# An antibody Fv against a Shewanella phage tail tube protein

A tyrosine on a strand of the Shewanella phage tail tube protein marks the site studied here, amid valines, a methionine and several charged residues. All structures and effects on binding described below come from a predictive model, and none from laboratory measurement.

The target sequence, possibly a single domain of the protein, is: MKSIGEAAIRYNGKQWKTIDNGATLDPGGSERPEQKGAGRVWGFTETTVAPTIEIKIKADADVDIIDLRDIVDATIEFDGRNGQRWMLVNAWTASPPKLDGGVISLTMKAYDCVRV

The starting Fv is: VH: EVQLQQSGPELVQPGASVKISCKTSGYTFEDDIMHWVKQSHGKSLEWIGGISPKKGKASYKQSFKDKATLTVDKSSSTAYMELNSLTSEDSAVYYCATTNFDYWGQGTLVTVSA VL: DILLTQSPAILSVSPGERVSFSCRASQSVTLLLHWFQQRINGSPRLLIEYASRLLSGIPSRFSGSGSGTDFTLTINSVESEDIADYYCQQTYDNRRTFGSGTKLEIK

Predicted structure:
């Protein structure tokens, strides 16, 4: 019918305030081959595109850009309103976030992206 | 092959500190989070925290923020956990584990004398 | 904190029987629920990740199911080597909570 649905983005279960069309998910170049013991060392997946999310967060009093910069191991939920939902597991901030015009641009990478 | 070799058992007095090591091999140390987990005798597992060797940053379960300090030595591919101000409640086996908990150290028994 | 309640505390079954372990979360963890085995004097061993994904090298008699708040680990035909404690763990939030555990005994 209609989908105004931009993705809801949750950081460790808490929803961030994003701008419209403010999240882009790249689930990465592969599922892990065979899950050889699962959770394999990150270095072995660097020959493919790591799961990546780009998020534009409304800067307000509840958001500290330094806290965002320092994220090293987070669970990020990408909840598409059309029934598509993904989790980025063990996510970290890949480059320094940038504040411009009241919007924080944040790029995160993760060890895995799992459809849930 | 991935291996996590922990330092040996510790018998310590109340109020002291202990530093447990977890020496790794078989993967690229800098690319993985090292987790630490506590298991008191006869009880379940409790996540303490994790550290990113690449970013040099640790995160902790709130109840352990004043108890545990996580560090790494990248040149020796070794992770460390220091426990301070020990009490009998800190007597447990402590494990290190890789990012997805698929590889674990053998455990380090810490006994705090009564 | 997200609480994981495992039941029963002890399962006692005969070899060859089918056994199921229950794990209930106090709030939805989606599929981010994992199962571990721990034999006496051993380190935890990851069996199943993301509710149902069996790790390589784990016998096919093990399986997992569930999503949201209710999860089940099943051993289709129990063997003596399966004597162990079994734990569930959630990684939906940053606390990585483990359940209380279920002990499996073989008659």
């Amino acid at each position: 019918m209609k989908s105004i649905g931009e993705a809801a983005i949750r950081y460790n279960g808490k929803q961030w305030k994003t701008i419209d069309n403010g999240a882009t998910l790249d689930p990465g170049g592969s599922e892990r081959p065979e899950q050889k013991g699962a959770g394999r060392v990150w270095g072995f997946t660097e020959t493919t595109v790591a799961p990546t999310i780009e998020i534009k967060i409304k800067a307000d009093a509840d958001v500290d850009i330094i806290d965002l910069r320092d994220i090293v191991d987070a669970t990020i939920e990408f909840d598409g309103r059309n029934g598509q939902r993904w989790m980025l597991v063990n996510a970290w901030t890949a480059s320094p976030p940038k504040l411009d015009g009241g919007v924080i641009s944040l790029t995160m990478k993760a060890y895995d992206c799992v459809r849930v | 092959e991935v291996q996590l070799q922990q330092s040996g058992p510790e018998l310590v007095q109340p109020g002291a500190s202990v530093k447990i090591s977890c020496k790794t091999s078989g993967y690229t140390f800098e690319d993985d989070i090292m987790h630490w987990v506590k298991q008191s005798h006869g009880k379940s597992l409790e996540w303490i925290g994790g550290i990113s060797p690449k970013k040099g940053k640790a995160s902790y379960k709130q109840s352990f923020k004043d108890k545990a300090t996580l560090t790494v030595d990248k040149s020796s591919s070794t992770a460390y956990m220091e426990l301070n101000s020990l009490t009998s409640e800190d007597s447990a086996v402590y494990y290190c584990a890789t990012t997805n908990f698929d590889y674990w150290g053998q455990g380090t028994l810490v006994t705090v004398s009564a | 904190d997200i609480l994981l309640t495992q039941s029963p505390a002890i399962l006692s079954v005969s070899p060859g029987e089918r056994v199921s372990f229950s794990c209930r979360a106090s709030q939805s963890v989606t599929l981010l629920l994992h199962w571990f085995q721990q034999r006496i004097n051993g380190s935890p061993r990851l069996l199943i990740e993301y509710a149902s994904r069996l790790l390589s090298g784990i016998p096919s008699r093990f399986s997992g199911s569930g999503s949201g708040t209710d999860f089940t680990l099943t051993i289709n035909s129990v063997e003596s080597e399966d004597i162990a404690d079994y734990y569930c763990q959630q990684t939906y939030d940053n606390r990585r909570t483990f359940g209380s555990g279920t002990k499996l005994e073989i008659k």

Numbering is sequential along each chain. Binder residues always carry VH or VL, and unprefixed residues belong to the target. Each mutant is made from, and compared with, the parent sequence, meaning the best design up to that point.

## CDR-H1, CDR-L1 and neighboring loops

The first mutant combines VH D32N with VL L55M and scores above the starting sequence. VH D32 in CDR-H1 only grazes Y111, whereas the neutral asparagine rests against V41 and hydrogen-bonds to the W42 backbone. The Fv shifts, bringing VH Y103 against V41 too. VL position 55 has no steady contact in either form, so the asparagine is the likelier cause, though it is not tested alone. Both mutations enter the parent sequence.

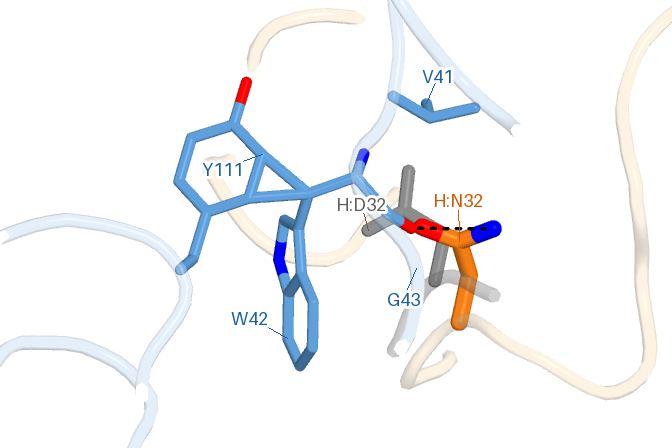
VH D32N near V41, W42 and Y111, with the old side chain gray, the new one orange and target residues blue. Throughout, dashed lines are the polar contacts of just the one model drawn; some don't hold up in repeat predictions, and the text doesn't count them.

VH I33L, also in CDR-H1, scores above the parent sequence and is carried forward. Isoleucine lies against D73 alone, while leucine also reaches N90 and Y111. Branching one carbon farther from the backbone probably lets the same nonpolar bulk fit this surface more fully.

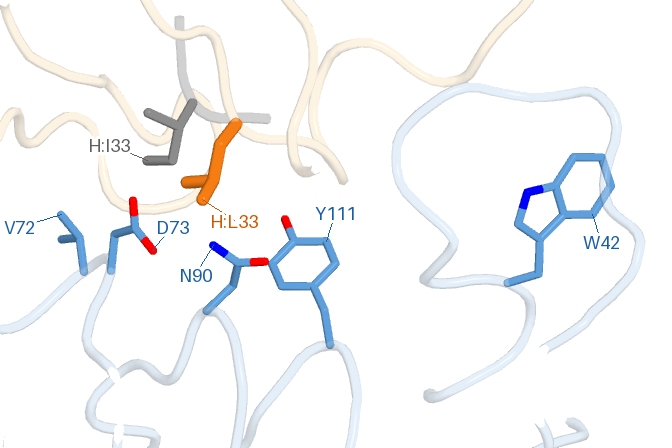
VH I33L with V72, D73, N90 and Y111.

Combining VH L33I, VH T99P and VL T30S gives a mutant that scores far below the parent sequence. The isoleucine gains V72 and a backbone hydrogen bond to Y111 but gives up packing with N90 and Y111. Proline at VH 99 in CDR-H3 keeps Y111 and loses N90, and the serine in CDR-L1 hardly reaches V116. Losing N90 from both VH positions may contribute to the drop.

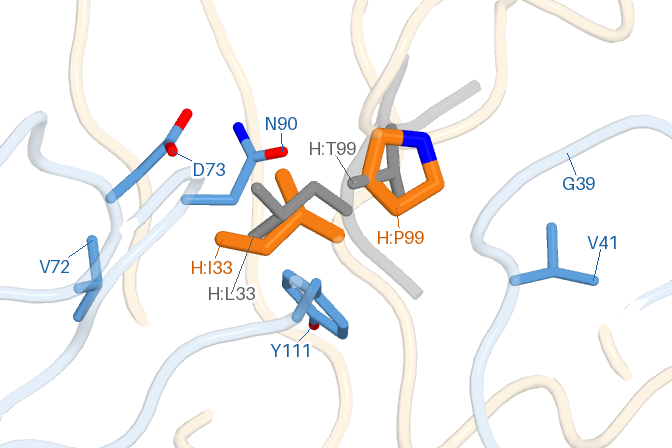
VH L33I and VH T99P with V72, D73, N90 and Y111.

On its own, VL T30S scores below the parent sequence. Threonine sits against V116, and serine, lacking the methyl group, only brushes it. Some nonpolar bulk appears useful here.

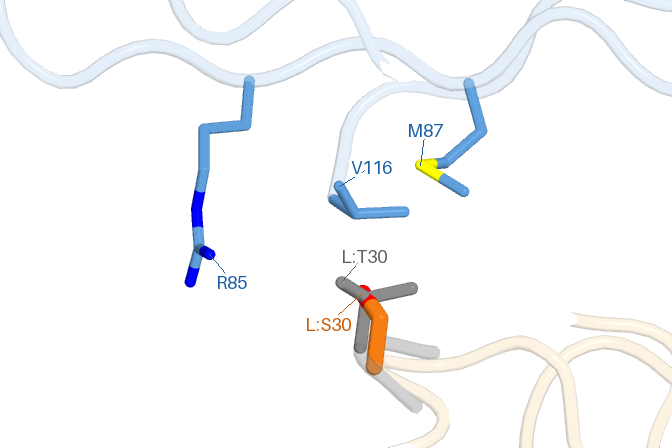
VL T30S with R85, M87 and V116.

The mutant carrying VH L33I, VH D102N and VH Y103L scores below the parent sequence. Isoleucine again meets only D73. In CDR-H3, VH 102 loses faint contacts with A38 and R40, and VH 103 has no steady partner in this comparison, before or after. The Fv moves and VL L32 gains V89, but the result is consistent with the preference for leucine at VH 33.

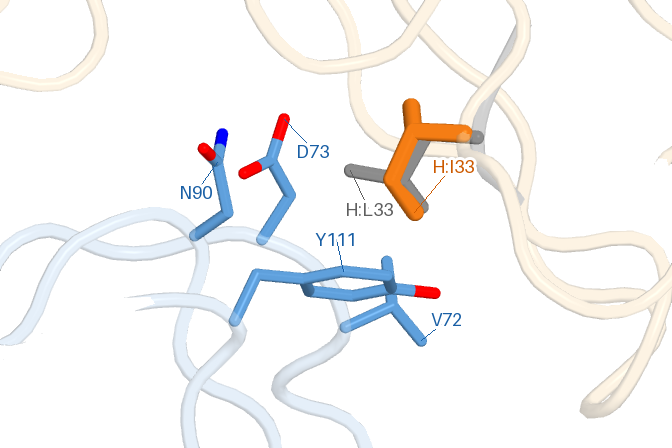
VH L33I with D73, N90 and Y111.

VL T30L scores level with the parent sequence, which is retained. The longer side chain leaves V116 for R85 and M87. One packing contact seems to substitute for another, an exchange that serine does not make.

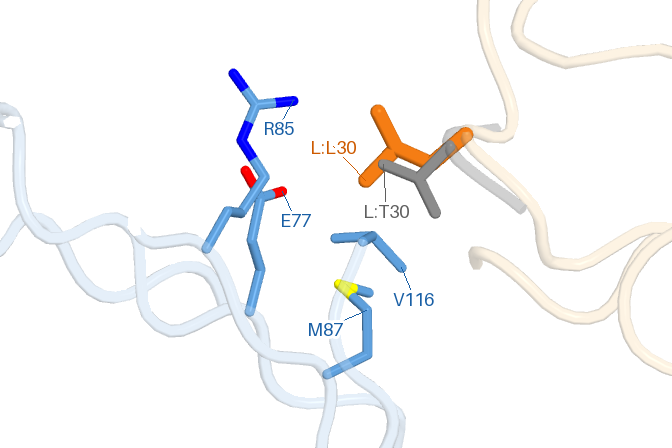
VL T30L with R85, M87 and V116.

With VH L33Q, the design scores far below the parent sequence. Glutamine stays against D73 and hydrogen-bonds to the V72 backbone, but loses N90 and Y111, while VL L32 gains V89. The new polar contact apparently cannot replace leucine's nonpolar fit.

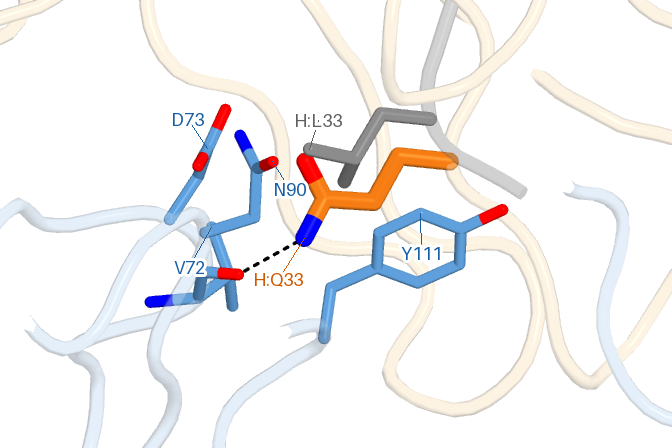
VH L33Q with V72, D73, N90 and Y111.

Together, VH K55R, VH T99S and VL Y50F score below the parent sequence. In CDR-H2, arginine preserves the hydrogen bond to the T93 backbone but not lysine's packing against V72 and W92. Serine loses Y111 and scarcely meets N90. Phenylalanine in CDR-L2 still covers V89 and V114 but has no hydroxyl to bond with D112. Each conservative mutation removes a contact, and their costs cannot be separated.

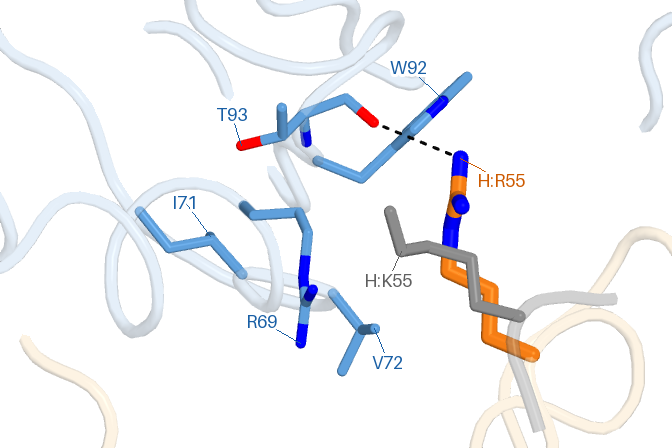
VH K55R with V72, W92 and T93.

A mutant with VH D31G, VH L33I and VL T30I scores far below the parent sequence. These positions previously supplied a backbone hydrogen bond to Y111, the leucine's contacts with D73, N90 and Y111, and packing against V116, respectively. The model cannot place this mutant reliably, so no new contacts are available to explain the result.

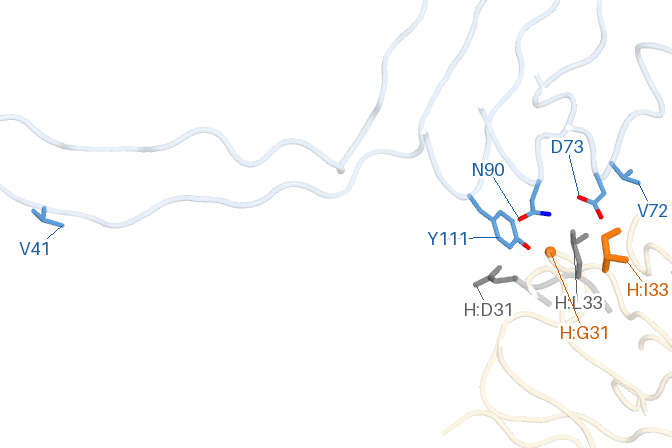
VH L33I and VH D31G with V72, D73, N90 and Y111.

## CDR-L3 and the heavy-chain loops

VL T30S, VL T91V and VL N94L jointly score below the parent sequence. In CDR-L3, leucine turns a marginal contact with N12 into packing against N12, D73 and A74, while valine loses the backbone hydrogen bond to T75. The serine again withdraws from V116. Elsewhere, VL R53 gains a salt bridge to D112 as VL Y50 loses its hydrogen bond there, and VH L33 leaves Y111. Because VL T30S is unfavorable alone, the other mutations are hard to judge.

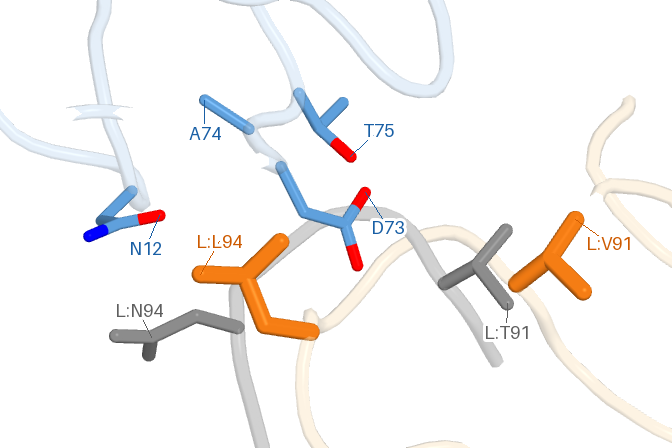
VL N94L and VL T91V with N12, D73, A74 and T75.

The combination of VL L31V, VL T91I and VL N94L scores above the parent sequence and replaces it. Leucine at VL 94 again settles against N12 and D73. The valine loosens contact with V116, and the isoleucine trades the T75 hydrogen bond for light contact with T75 and V89. Y111 loses VH D31 and VH L33 as partners but gains VH N100, VL T30 meets M87, and VH K57 bonds to the D70 backbone. The added packing at VL 94 is a plausible contributor, but no mutation here is isolated.

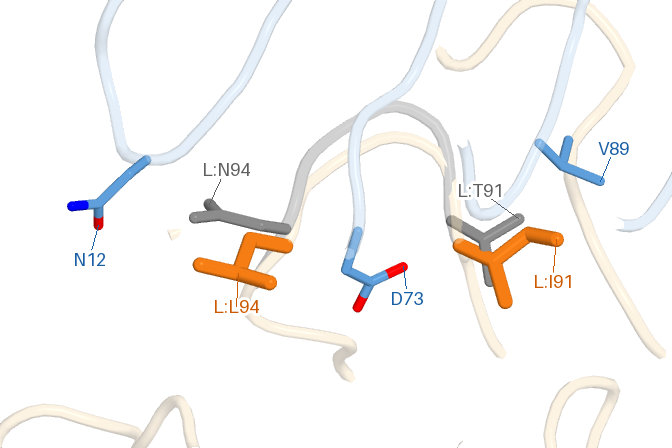
VL N94L and VL T91I with N12, D73 and V89.

Against this new parent sequence, the mutant with VH G26Y, VH T99N and VL R96Y scores below it. VH 26 makes no steady contact either way, and asparagine retains threonine's contacts with N90 and Y111. In CDR-L3, tyrosine replaces the salt bridge to D73 with hydrogen bonds to D73 and N90. Losing that charge pair may matter, although VH Y27 also leaves V41 and VH L33 leaves N90.

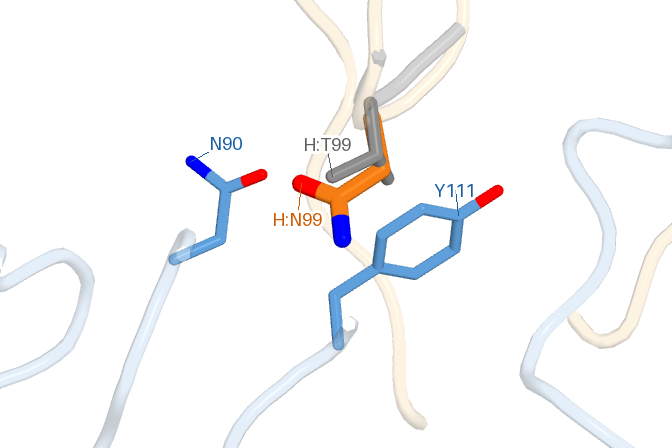
VH T99N with N90 and Y111.

VH T28D, VH D31E and VH S52L together score below the parent sequence. The new aspartate skims W42 and G43, and the glutamate moves a faint contact from F44 to W42. In CDR-H2, leucine lies against V72 and W92, where serine only grazed V72. VH K57 loses its bond to the D70 backbone while VH K55 gains one to that of R69. These contacts do not clearly account for the decline.

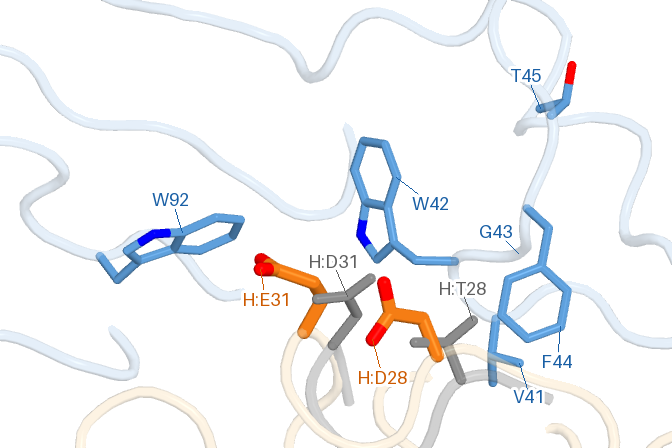
VH T28D and VH D31E with W42, G43 and F44.

The single mutation VL Y92S in CDR-L3 scores below the parent sequence. Serine still hydrogen-bonds to R10 and, through its backbone, to T75, but the tyrosine's packing against R10, T75 and M87 disappears. VH K57 also loses its D70 bond. The broad ring therefore seems to supply something that hydrogen bonds alone do not.

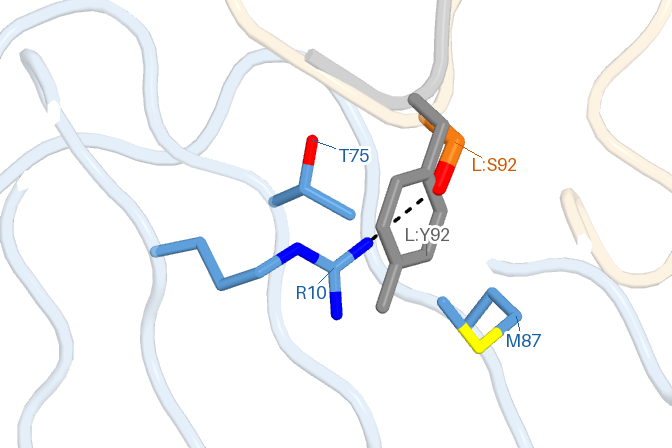
VL Y92S with R10, T75 and M87.

Pairing VH K54I with VL R96K gives a mutant that scores about the same as the parent sequence, and neither mutation is kept. Lysine maintains arginine's salt bridge to D73. Isoleucine in CDR-H2 brushes W92 from a position that had no steady contact, and VL L94 gains Y11.

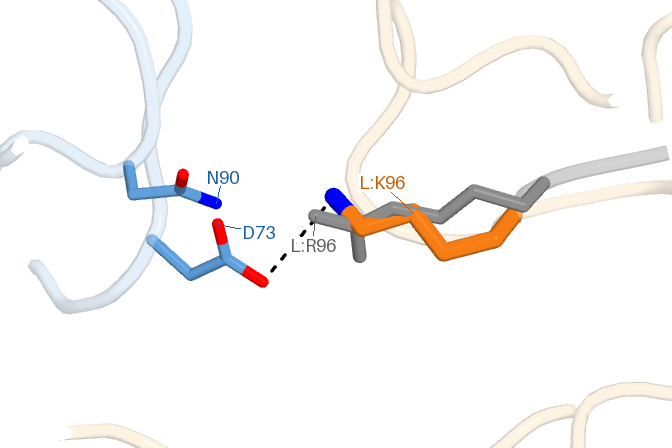
VL R96K with D73 and N90.

Alone, VL R96K scores below the parent sequence. The D73 salt bridge survives, and VH D31 and VH N32 gain backbone hydrogen bonds to Y111, but VH L33 loses N90, VH N100 loses Y111 and VH K57 loses D70. Arginine's broader charged group may hold the surrounding interface in a better arrangement. The comparison also suggests that VH K54I offsets this cost in the preceding mutant.

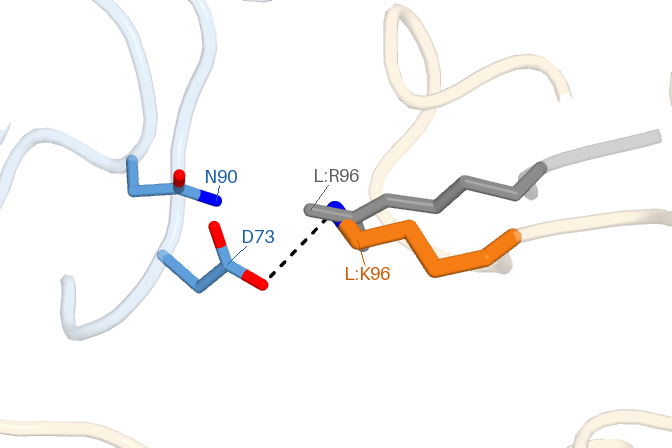
VL R96K on its own, with D73 and N90.

## The whole interface

The best design carries VH D32N, VH I33L, VL L31V, VL L55M, VL T91I and VL N94L. It scores far above the start, with a confidently predicted interface.

Its sequence is: VH: EVQLQQSGPELVQPGASVKISCKTSGYTFEDNLMHWVKQSHGKSLEWIGGISPKKGKASYKQSFKDKATLTVDKSSSTAYMELNSLTSEDSAVYYCATTNFDYWGQGTLVTVSA VL: DILLTQSPAILSVSPGERVSFSCRASQSVTVLLHWFQQRINGSPRLLIEYASRLMSGIPSRFSGSGSGTDFTLTINSVESEDIADYYCQQIYDLRRTFGSGTKLEIK

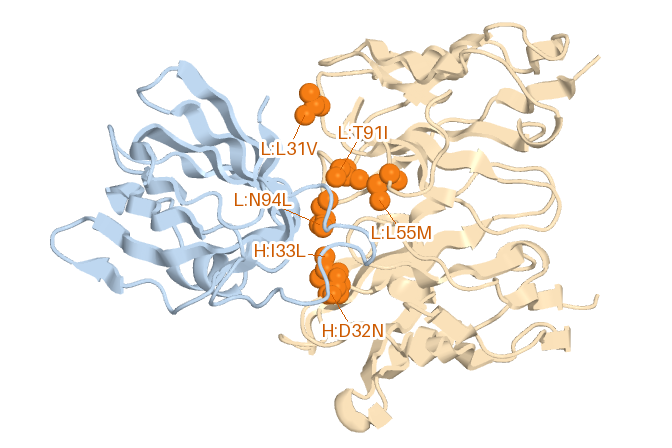
The final complex, with the target pale blue, the binder pale orange and side chains that differ from the start as orange spheres.

The predictions favor close packing around D73, N90 and Y111, with leucine at VH 33 rather than isoleucine or glutamine. VH T99 and VH N100 extend that patch, and D73 is best paired with arginine at VL 96. Across R10, T75 and M87, the model prefers tyrosine to serine at VL 92. At VL 30, threonine or leucine suits the surface formed by M87 and V116, whereas serine appears too small.

With less certainty, since these positions change only in combination, the predictions favor asparagine at VH 32 beside V41, leucine at VL 94 against N12 and D73, lysine at VH 55 along V72, and tyrosine at VL 50 to cover V89 and V114 while bonding to D112. They argue against trading fitted nonpolar or aromatic surface for hydrogen bonds alone, and against assuming that a chemically similar side chain will fit equally well.